User: How can a minibinder hold a site where greasy side chains sit among lysines and arginines? The target is a stress responsive alpha/beta barrel protein from Bacteroidia.

Target sequence: MIKHIVLFKFKEDLPAAEKKSKSEKIKAELEGLINKVETLRKMEVGININPDEDYDLSLVSEFDNMEGLKAYAVHPDHVKAGAGIREILEKRACVDYEV

Starting binder: RSEYEELGEFLDIFTNSVRNSKISDSDKNAALAKIASVRSRREAAGGSISDEEVSSMAEELLNIYDEYLAGKGADKAFIDFLMN

The two are predicted to dock like this:
């Protein structure tokens, strides 16, 4: 099993109300991939509630193996969701590990 | 931004990753030739490119990365750009 964990920080000039609405939209889109991406075993998107922390959004997902993660990366619905995230993204961090 | 434009960015980022890598010149030339083939197909498809065509080309680029760059200490910009 592979855990794929991503943290997203949105652009600082994005208004707080827009951060909130975009976070909710991105959460729905990414979590909805569980019904579209055959290799995606688990998907959870968390919206940061701690004002002292820098990142806005987390993605926690699971795959059987690296082949499954790669299929997710290139999947048309994921590529489309990714484009929307990249429009407002300042920085990203990622770790992939075996469990 | 359109998927056609996103794929163009994938191609540019990946081209730079190959050029800046420390793999052999022979492997650079081979990888760059394969990337150029994908770029030509993207340009021939134009702005009406389908989601499936974009996905297929992104998969092809990921396979080129795995063959030539993965585990070779290469810049990860392409993978970071693709993988959310």
């Amino acid at each position: 099993m592979i855990k794929h964990i991503v943290l997203f920080k949105f652009k600082e000039d994005l208004p707080a109300a827009e951060k909130k609405s975009k976070s909710e939209k991105i959460k729905a889109e990414l979590e909805g991939l569980i019904n579209k991406v055959e290799t995606l075993r688990k998907m959870e998107v968390g919206i940061n509630i701690n004002p002292d922390e820098d990142y806005d959004l987390s993605l926690v997902s699971e795959f059987d193996n690296m082949e499954g993660l790669k299929a997710y990366a290139v999947h048309p619905d994921h590529v489309k969701a990714g484009a929307g995230i990249r429009e407002i993204l300042e920085k990203r961090a990622c770790v992939d590990y075996e469990v | 931004r359109s998927e056609y434009e996103e794929l163009g960015e994938f191609l540019d980022i990946f081209t730079n990753s190959v050029r800046n890598s420390k793999i052999s010149d022979s492997d650079k030339n081979a990888a760059l030739a394969k990337i150029a083939s994908v770029r030509s197909r993207r340009e021939a498809a134009g702005g009406s490119i389908s989601d499936e065509e974009v996905s297929s080309m992104a998969e092809e680029l990921l396979n080129i990365y795995d063959e030539y760059l993965a585990g070779k200490g290469a810049d990860k910009a392409f993978i970071d750009f693709l993988m959310n």

Model: It has to cover nonpolar surface while leaving charged groups with water or a partner. The structures and binding effects described here may be plausible, but all are computed, not measured. Each candidate makes one mutation in the reference, the best binder so far.

User: How would you describe the impact of S to A at position 55?

Model: Negative, the predictions say. In the binder's third helix, S55 hydrogen-bonds to the backbone of target V74 and rests against target P76. Alanine lacks the hydroxyl for that bond, and no reliable complex emerges.

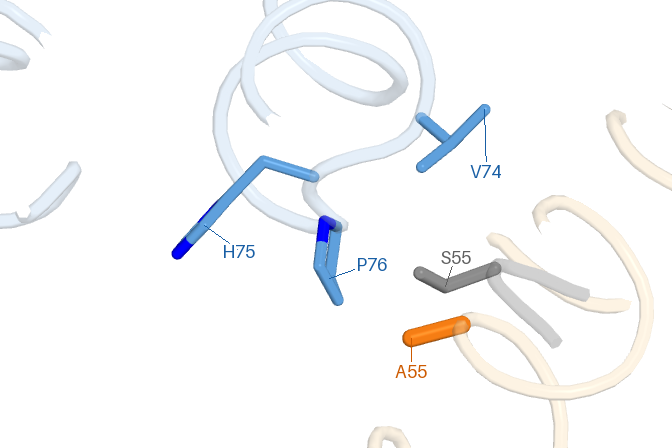
S to A at position 55, with the old side chain gray, the new one orange and target V74, H75 and P76 blue. Only one of the repeated predictions is pictured each time, with dashes for its possible hydrogen bonds; the text follows the consensus of the predictions, so the two can differ.

User: Does S to W at position 55 improve recognition of the target?

Model: No, predicted recognition worsens. The binder's placement becomes uncertain, perhaps because a bulky indole cannot fit where serine meets the target backbone.

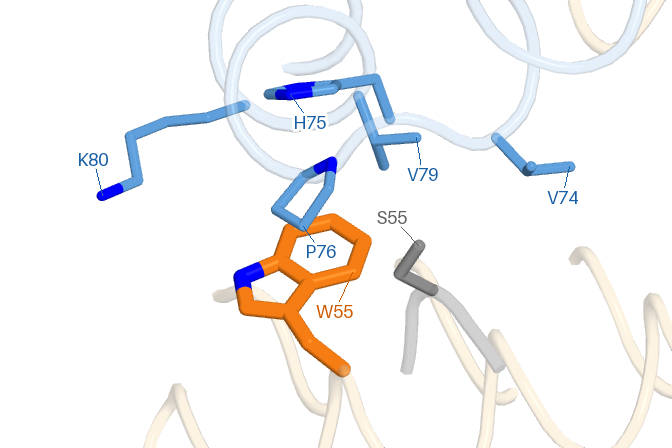
S to W at position 55, with target V74, P76 and K80.

User: Is binding gained or reduced with E to R at position 3?

Model: Reduced, as modelled. E3, in the binder's first helix, only grazes target P76 and K80. Arginine may repel that lysine, though there is no dependable structure to check.

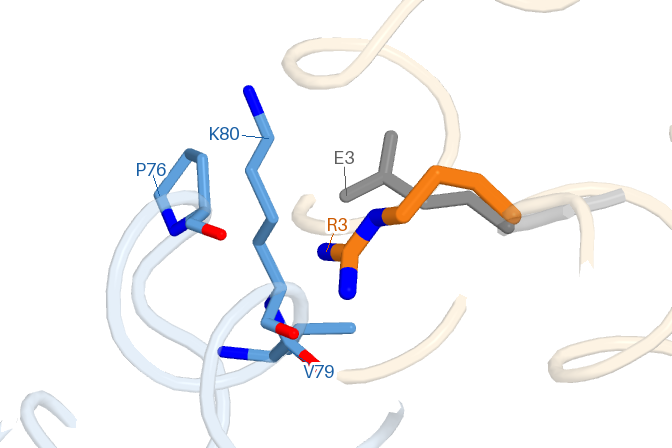
E to R at position 3, overlaid on the reference pose beside target P76, V79 and K80.

User: What is the impact of E to L at position 6?

Model: Negative, by prediction. Binder E6, also in the first helix, lies against target A83 and forms a salt bridge with target R86. Leucine cannot keep that charge pair, and the binding mode is unresolved.

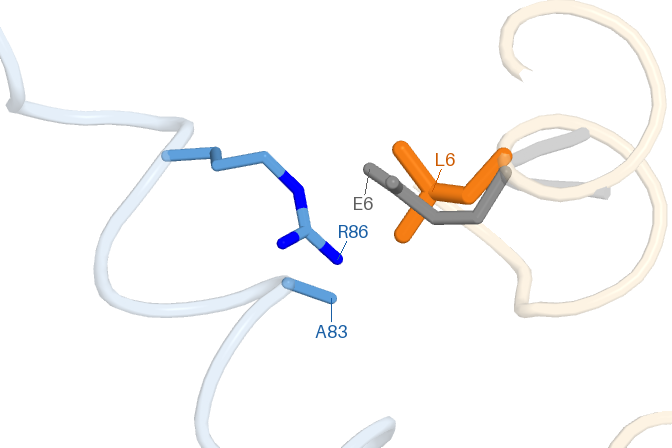
E to L at position 6, overlaid on the reference pose beside target A83 and R86.

User: Does E to M at position 59 improve recognition?

Model: Yes, predicted recognition improves greatly. In the third helix, binder E59 touches target V74, while methionine lies against both V74 and K70. Its flexible, uncharged chain probably suits the valine and the lysine's hydrocarbon stem. This candidate becomes the reference.

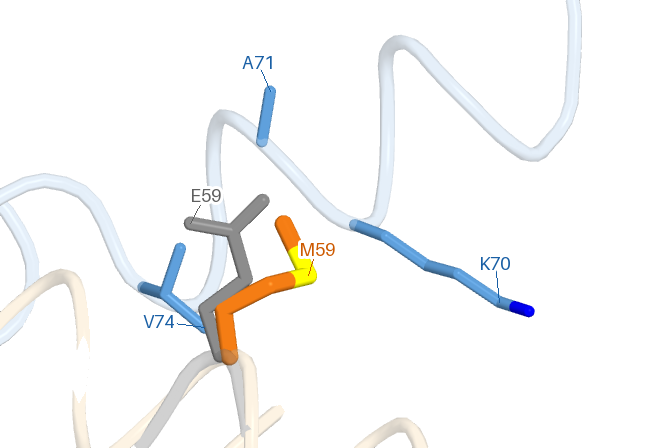
E to M at position 59, with target K70, A71 and V74.

User: Is binding gained or reduced with N to E at position 84?

Model: Reduced, in the model. The binder's last residue keeps its contact with target F8 and backbone hydrogen bonds to target Y72 and H78, but loses a hydrogen bond to target R92. Binder S55 loses its bond too. These losses seem to outweigh new contacts from binder E6 and F10 to target V79.

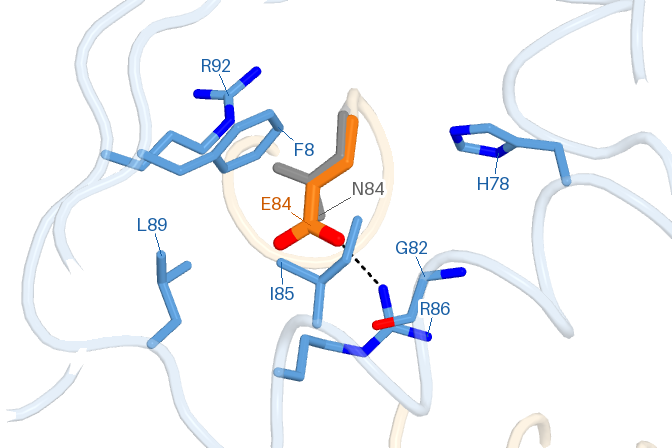
N to E at position 84, with target F8, H78 and R92.

User: How would you describe the impact of D to W at position 66?

Model: Strongly negative, as computed. D66, in the binder's third helix, forms a salt bridge with target K70. Tryptophan replaces the charge with bulk, and no convincing pose remains.

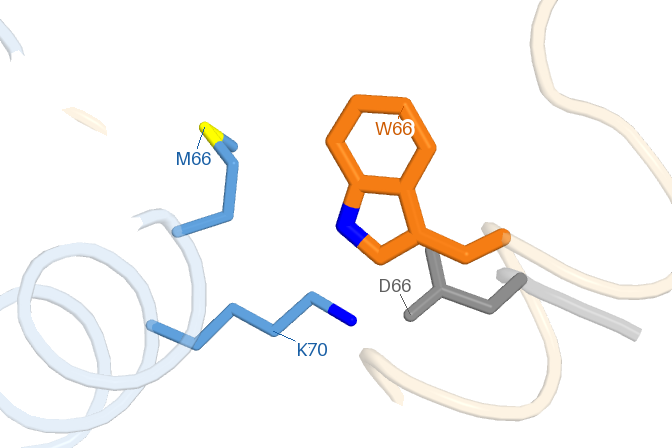
D to W at position 66, with target M66 and K70.

User: Does F to Q at position 81 confer improved recognition?

Model: No, predicted recognition is about the same. In the fourth helix, binder F81 leans on target R86 and hydrogen-bonds to it through its own backbone. Glutamine keeps both interactions and adds a hydrogen bond, without evident benefit. The reference keeps phenylalanine.

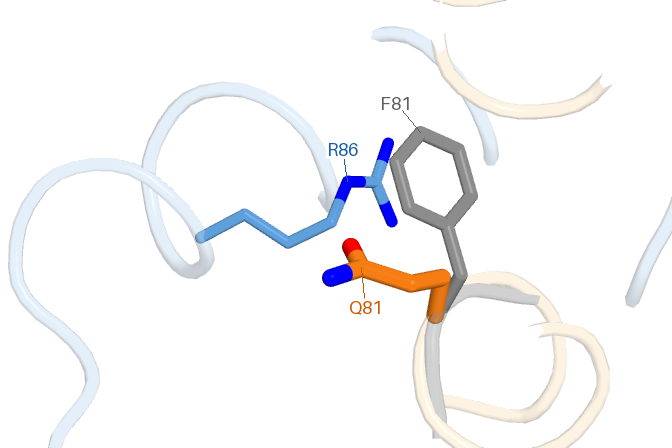
F to Q at position 81, with target R86.

User: With binder M59 now present, is binding gained or reduced with S to A at position 55?

Model: Reduced again, by prediction. This time the complex holds together, with alanine touching target V74, but the hydrogen bond and the contact with target P76 are gone. New contacts from binder E3 and E6 to target V79 apparently do not compensate.

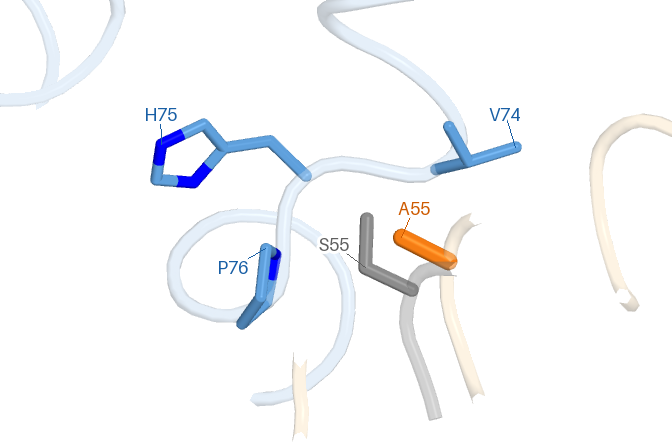
S to A at position 55, with target V74, H75 and P76.

User: What is the impact of M to F at position 59?

Model: It is expected to be strongly negative. Methionine fits against target K70 and V74, whereas the phenylalanine candidate cannot be placed reliably. A rigid ring may be unable to follow that surface.

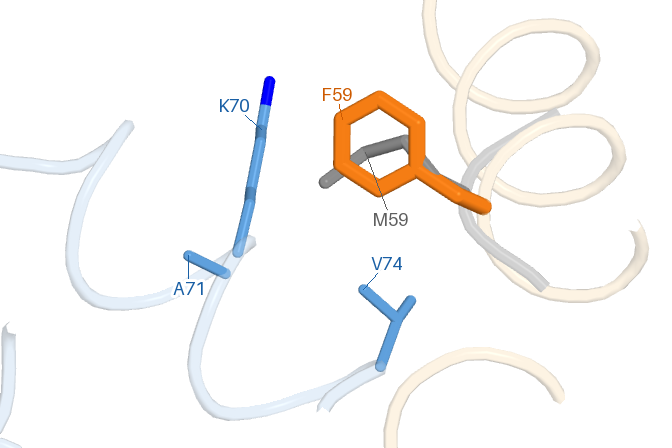
M to F at position 59, with target K70, A71 and V74.

User: Does F to Y at position 81 improve recognition?

Model: No, modelled recognition is essentially unaffected. Tyrosine preserves the packing and backbone hydrogen bond with target R86, and its hydroxyl finds no target partner. The reference stays.

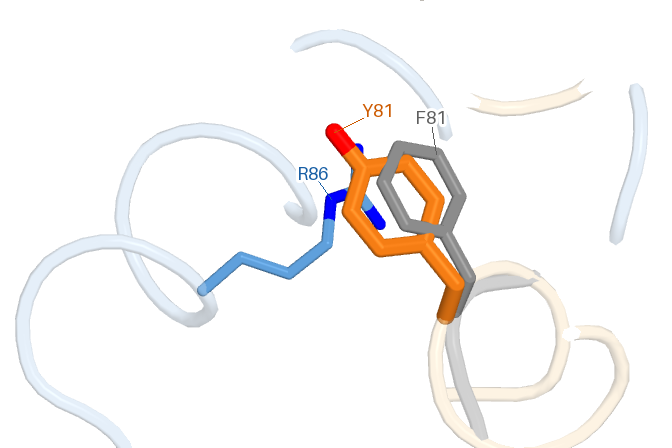
F to Y at position 81, with target R86.

User: Is binding gained or reduced with E to L at position 3?

Model: Gained, by a large predicted margin. In the current reference, binder E3 forms a salt bridge with target K80. Leucine instead nestles against target P76, V79 and K80, suggesting that covering this patch is worth more than the charge pair. This is the new reference.

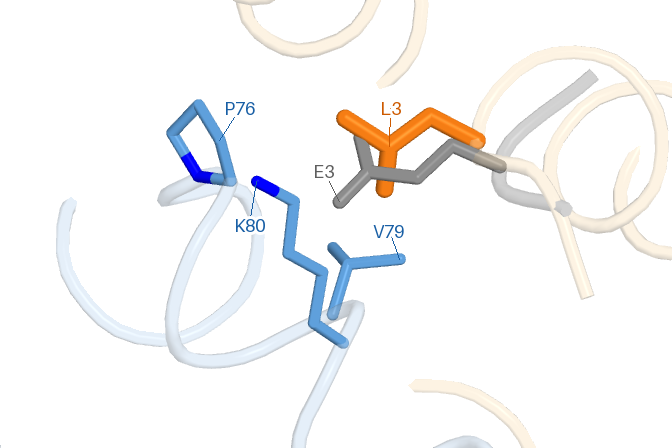
E to L at position 3, with target P76, V79 and K80.

User: How would you describe the impact of M to I at position 59?

Model: Strongly negative, in the predictions. Isoleucine keeps target V74 but loses target K70, and binder M83 loses its backbone hydrogen bond to target H4. Being nonpolar seems insufficient, since a shorter, branched chain probably lacks methionine's reach.

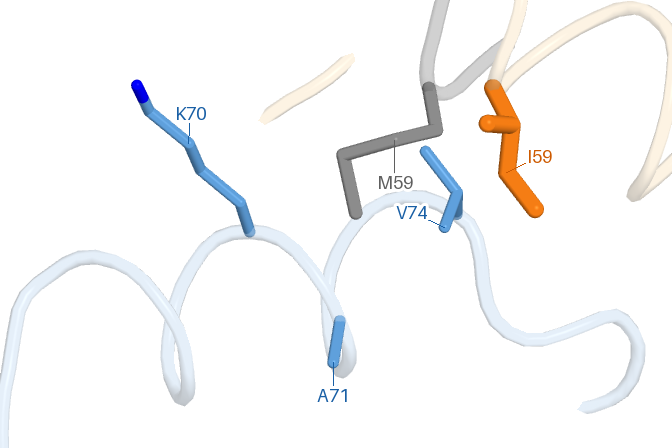
M to I at position 59, with target K70, A71 and V74.

User: Does F to M at position 10 improve recognition?

Model: Yes, computed recognition improves. Binder F10, in the first helix, touches target R86 in the starting design, but here neither it nor methionine makes a lasting target contact. The contacts do not explain the gain. Methionine joins the reference.

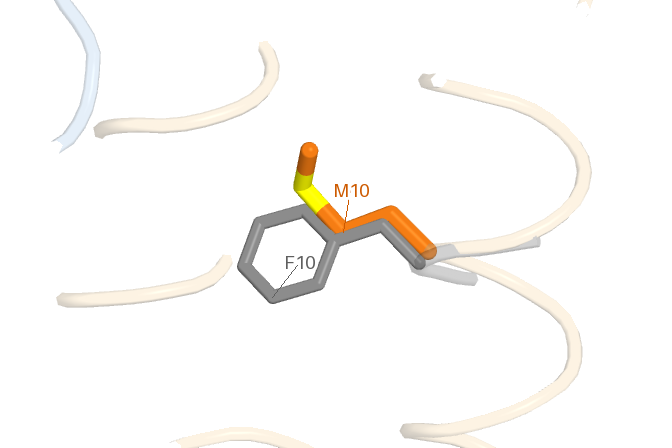
F to M at position 10, with no target residue near enough to draw.

User: On this reference, is binding gained or reduced with F to Y at position 81?

Model: Neither; predicted binding is about unchanged. The interactions with target R86 persist, and binder M10 now reaches target V79 without clear benefit. The mutation is not kept.

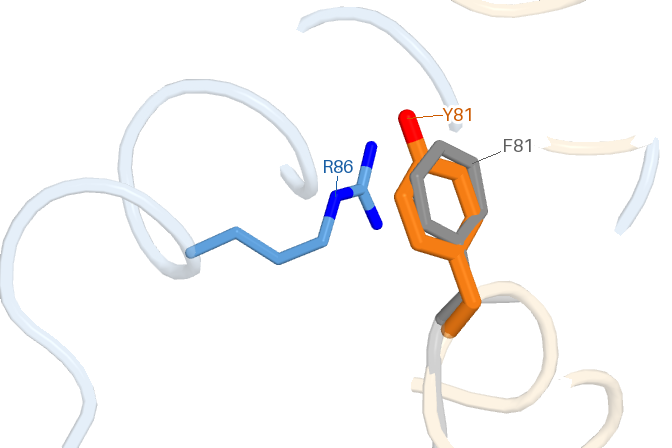
F to Y at position 81, beside target R86.

User: What is the impact of D to K at position 66?

Model: Strongly negative, as modelled, with no trustworthy bound arrangement. The salt bridge to target K70 presumably gives way to repulsion. Together with the tryptophan result, this suggests the negative charge matters.

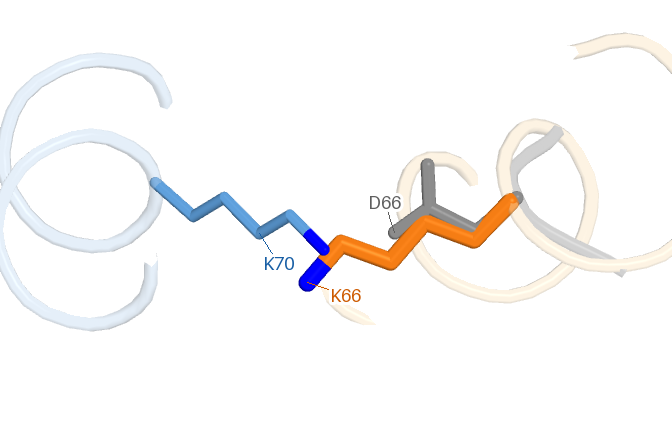
D to K at position 66, overlaid on the reference pose beside target K70.

User: Does M to W at position 83 confer improved recognition?

Model: No, predicted recognition hardly moves. In the binder's terminal loop, M83 touches target L69 and A73 and makes backbone hydrogen bonds to target H4 and R92. Tryptophan adds packing against target H4, M66 and K70 and a hydrogen bond to target D96. However, the bond to H4 disappears and binder L62 leaves target V74, so gains and losses may cancel. Methionine stays.

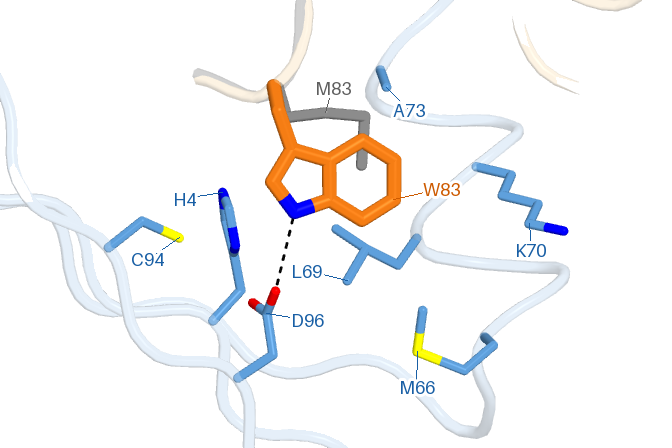
M to W at position 83, with target H4, M66, L69, K70, A73 and D96.

User: Is binding gained or reduced with L to R at position 82?

Model: Greatly reduced, by prediction. L82, in the binder's fourth helix, sits against target A73, while arginine only brushes target A73 and H78. Binder L3 also loses target V79, binder D51 its salt bridge to target K80, and binder S55 its hydrogen bond. A long, charged chain here may unsettle the wider interface.

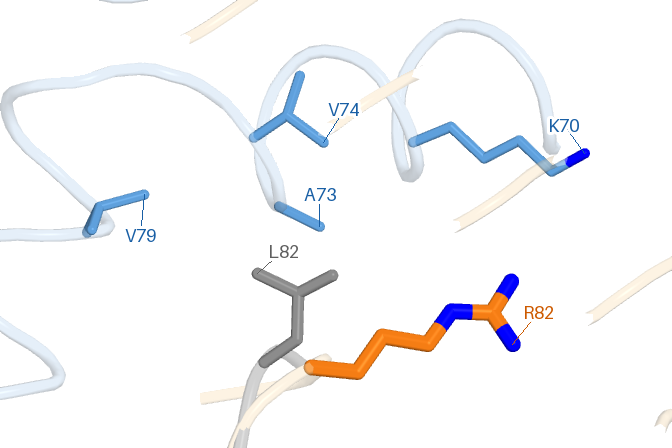
L to R at position 82, with target K70, A73, V74 and V79.

User: Which design is best overall?

Model: The one combining E to M at position 59, E to L at position 3 and F to M at position 10. It is predicted to bind far better than the start, with a confidently modelled interface.

Final binder: RSLYEELGEMLDIFTNSVRNSKISDSDKNAALAKIASVRSRREAAGGSISDEEVSSMAMELLNIYDEYLAGKGADKAFIDFLMN

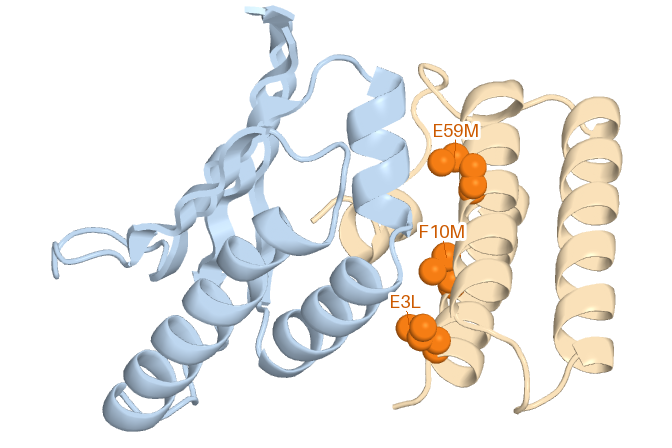
The final complex, with the target pale blue, the binder pale orange and side chains that differ from the start as orange spheres.

User: What does this target want from a binder?

Model: The predictions favor well-fitted nonpolar side chains against its helices: leucine at binder position 3 on target P76, V79 and K80, flexible methionine at 59 across target K70 and V74, and leucine at 82 on target A73. They also favor particular polar partners: serine at 55 for the backbone of target V74, glutamate at 6 for target R86, aspartate at 66 for target K70, and asparagine at 84 for target R92. Methionine is preferred at 10 for unclear reasons, while 81 and 83, which bond through their backbones, tolerate the replacements tried.

They disfavor removing those polar partners, placing arginine at 3 or 82, and putting phenylalanine or isoleucine at 59. Extra contacts alone do not ensure better predicted binding.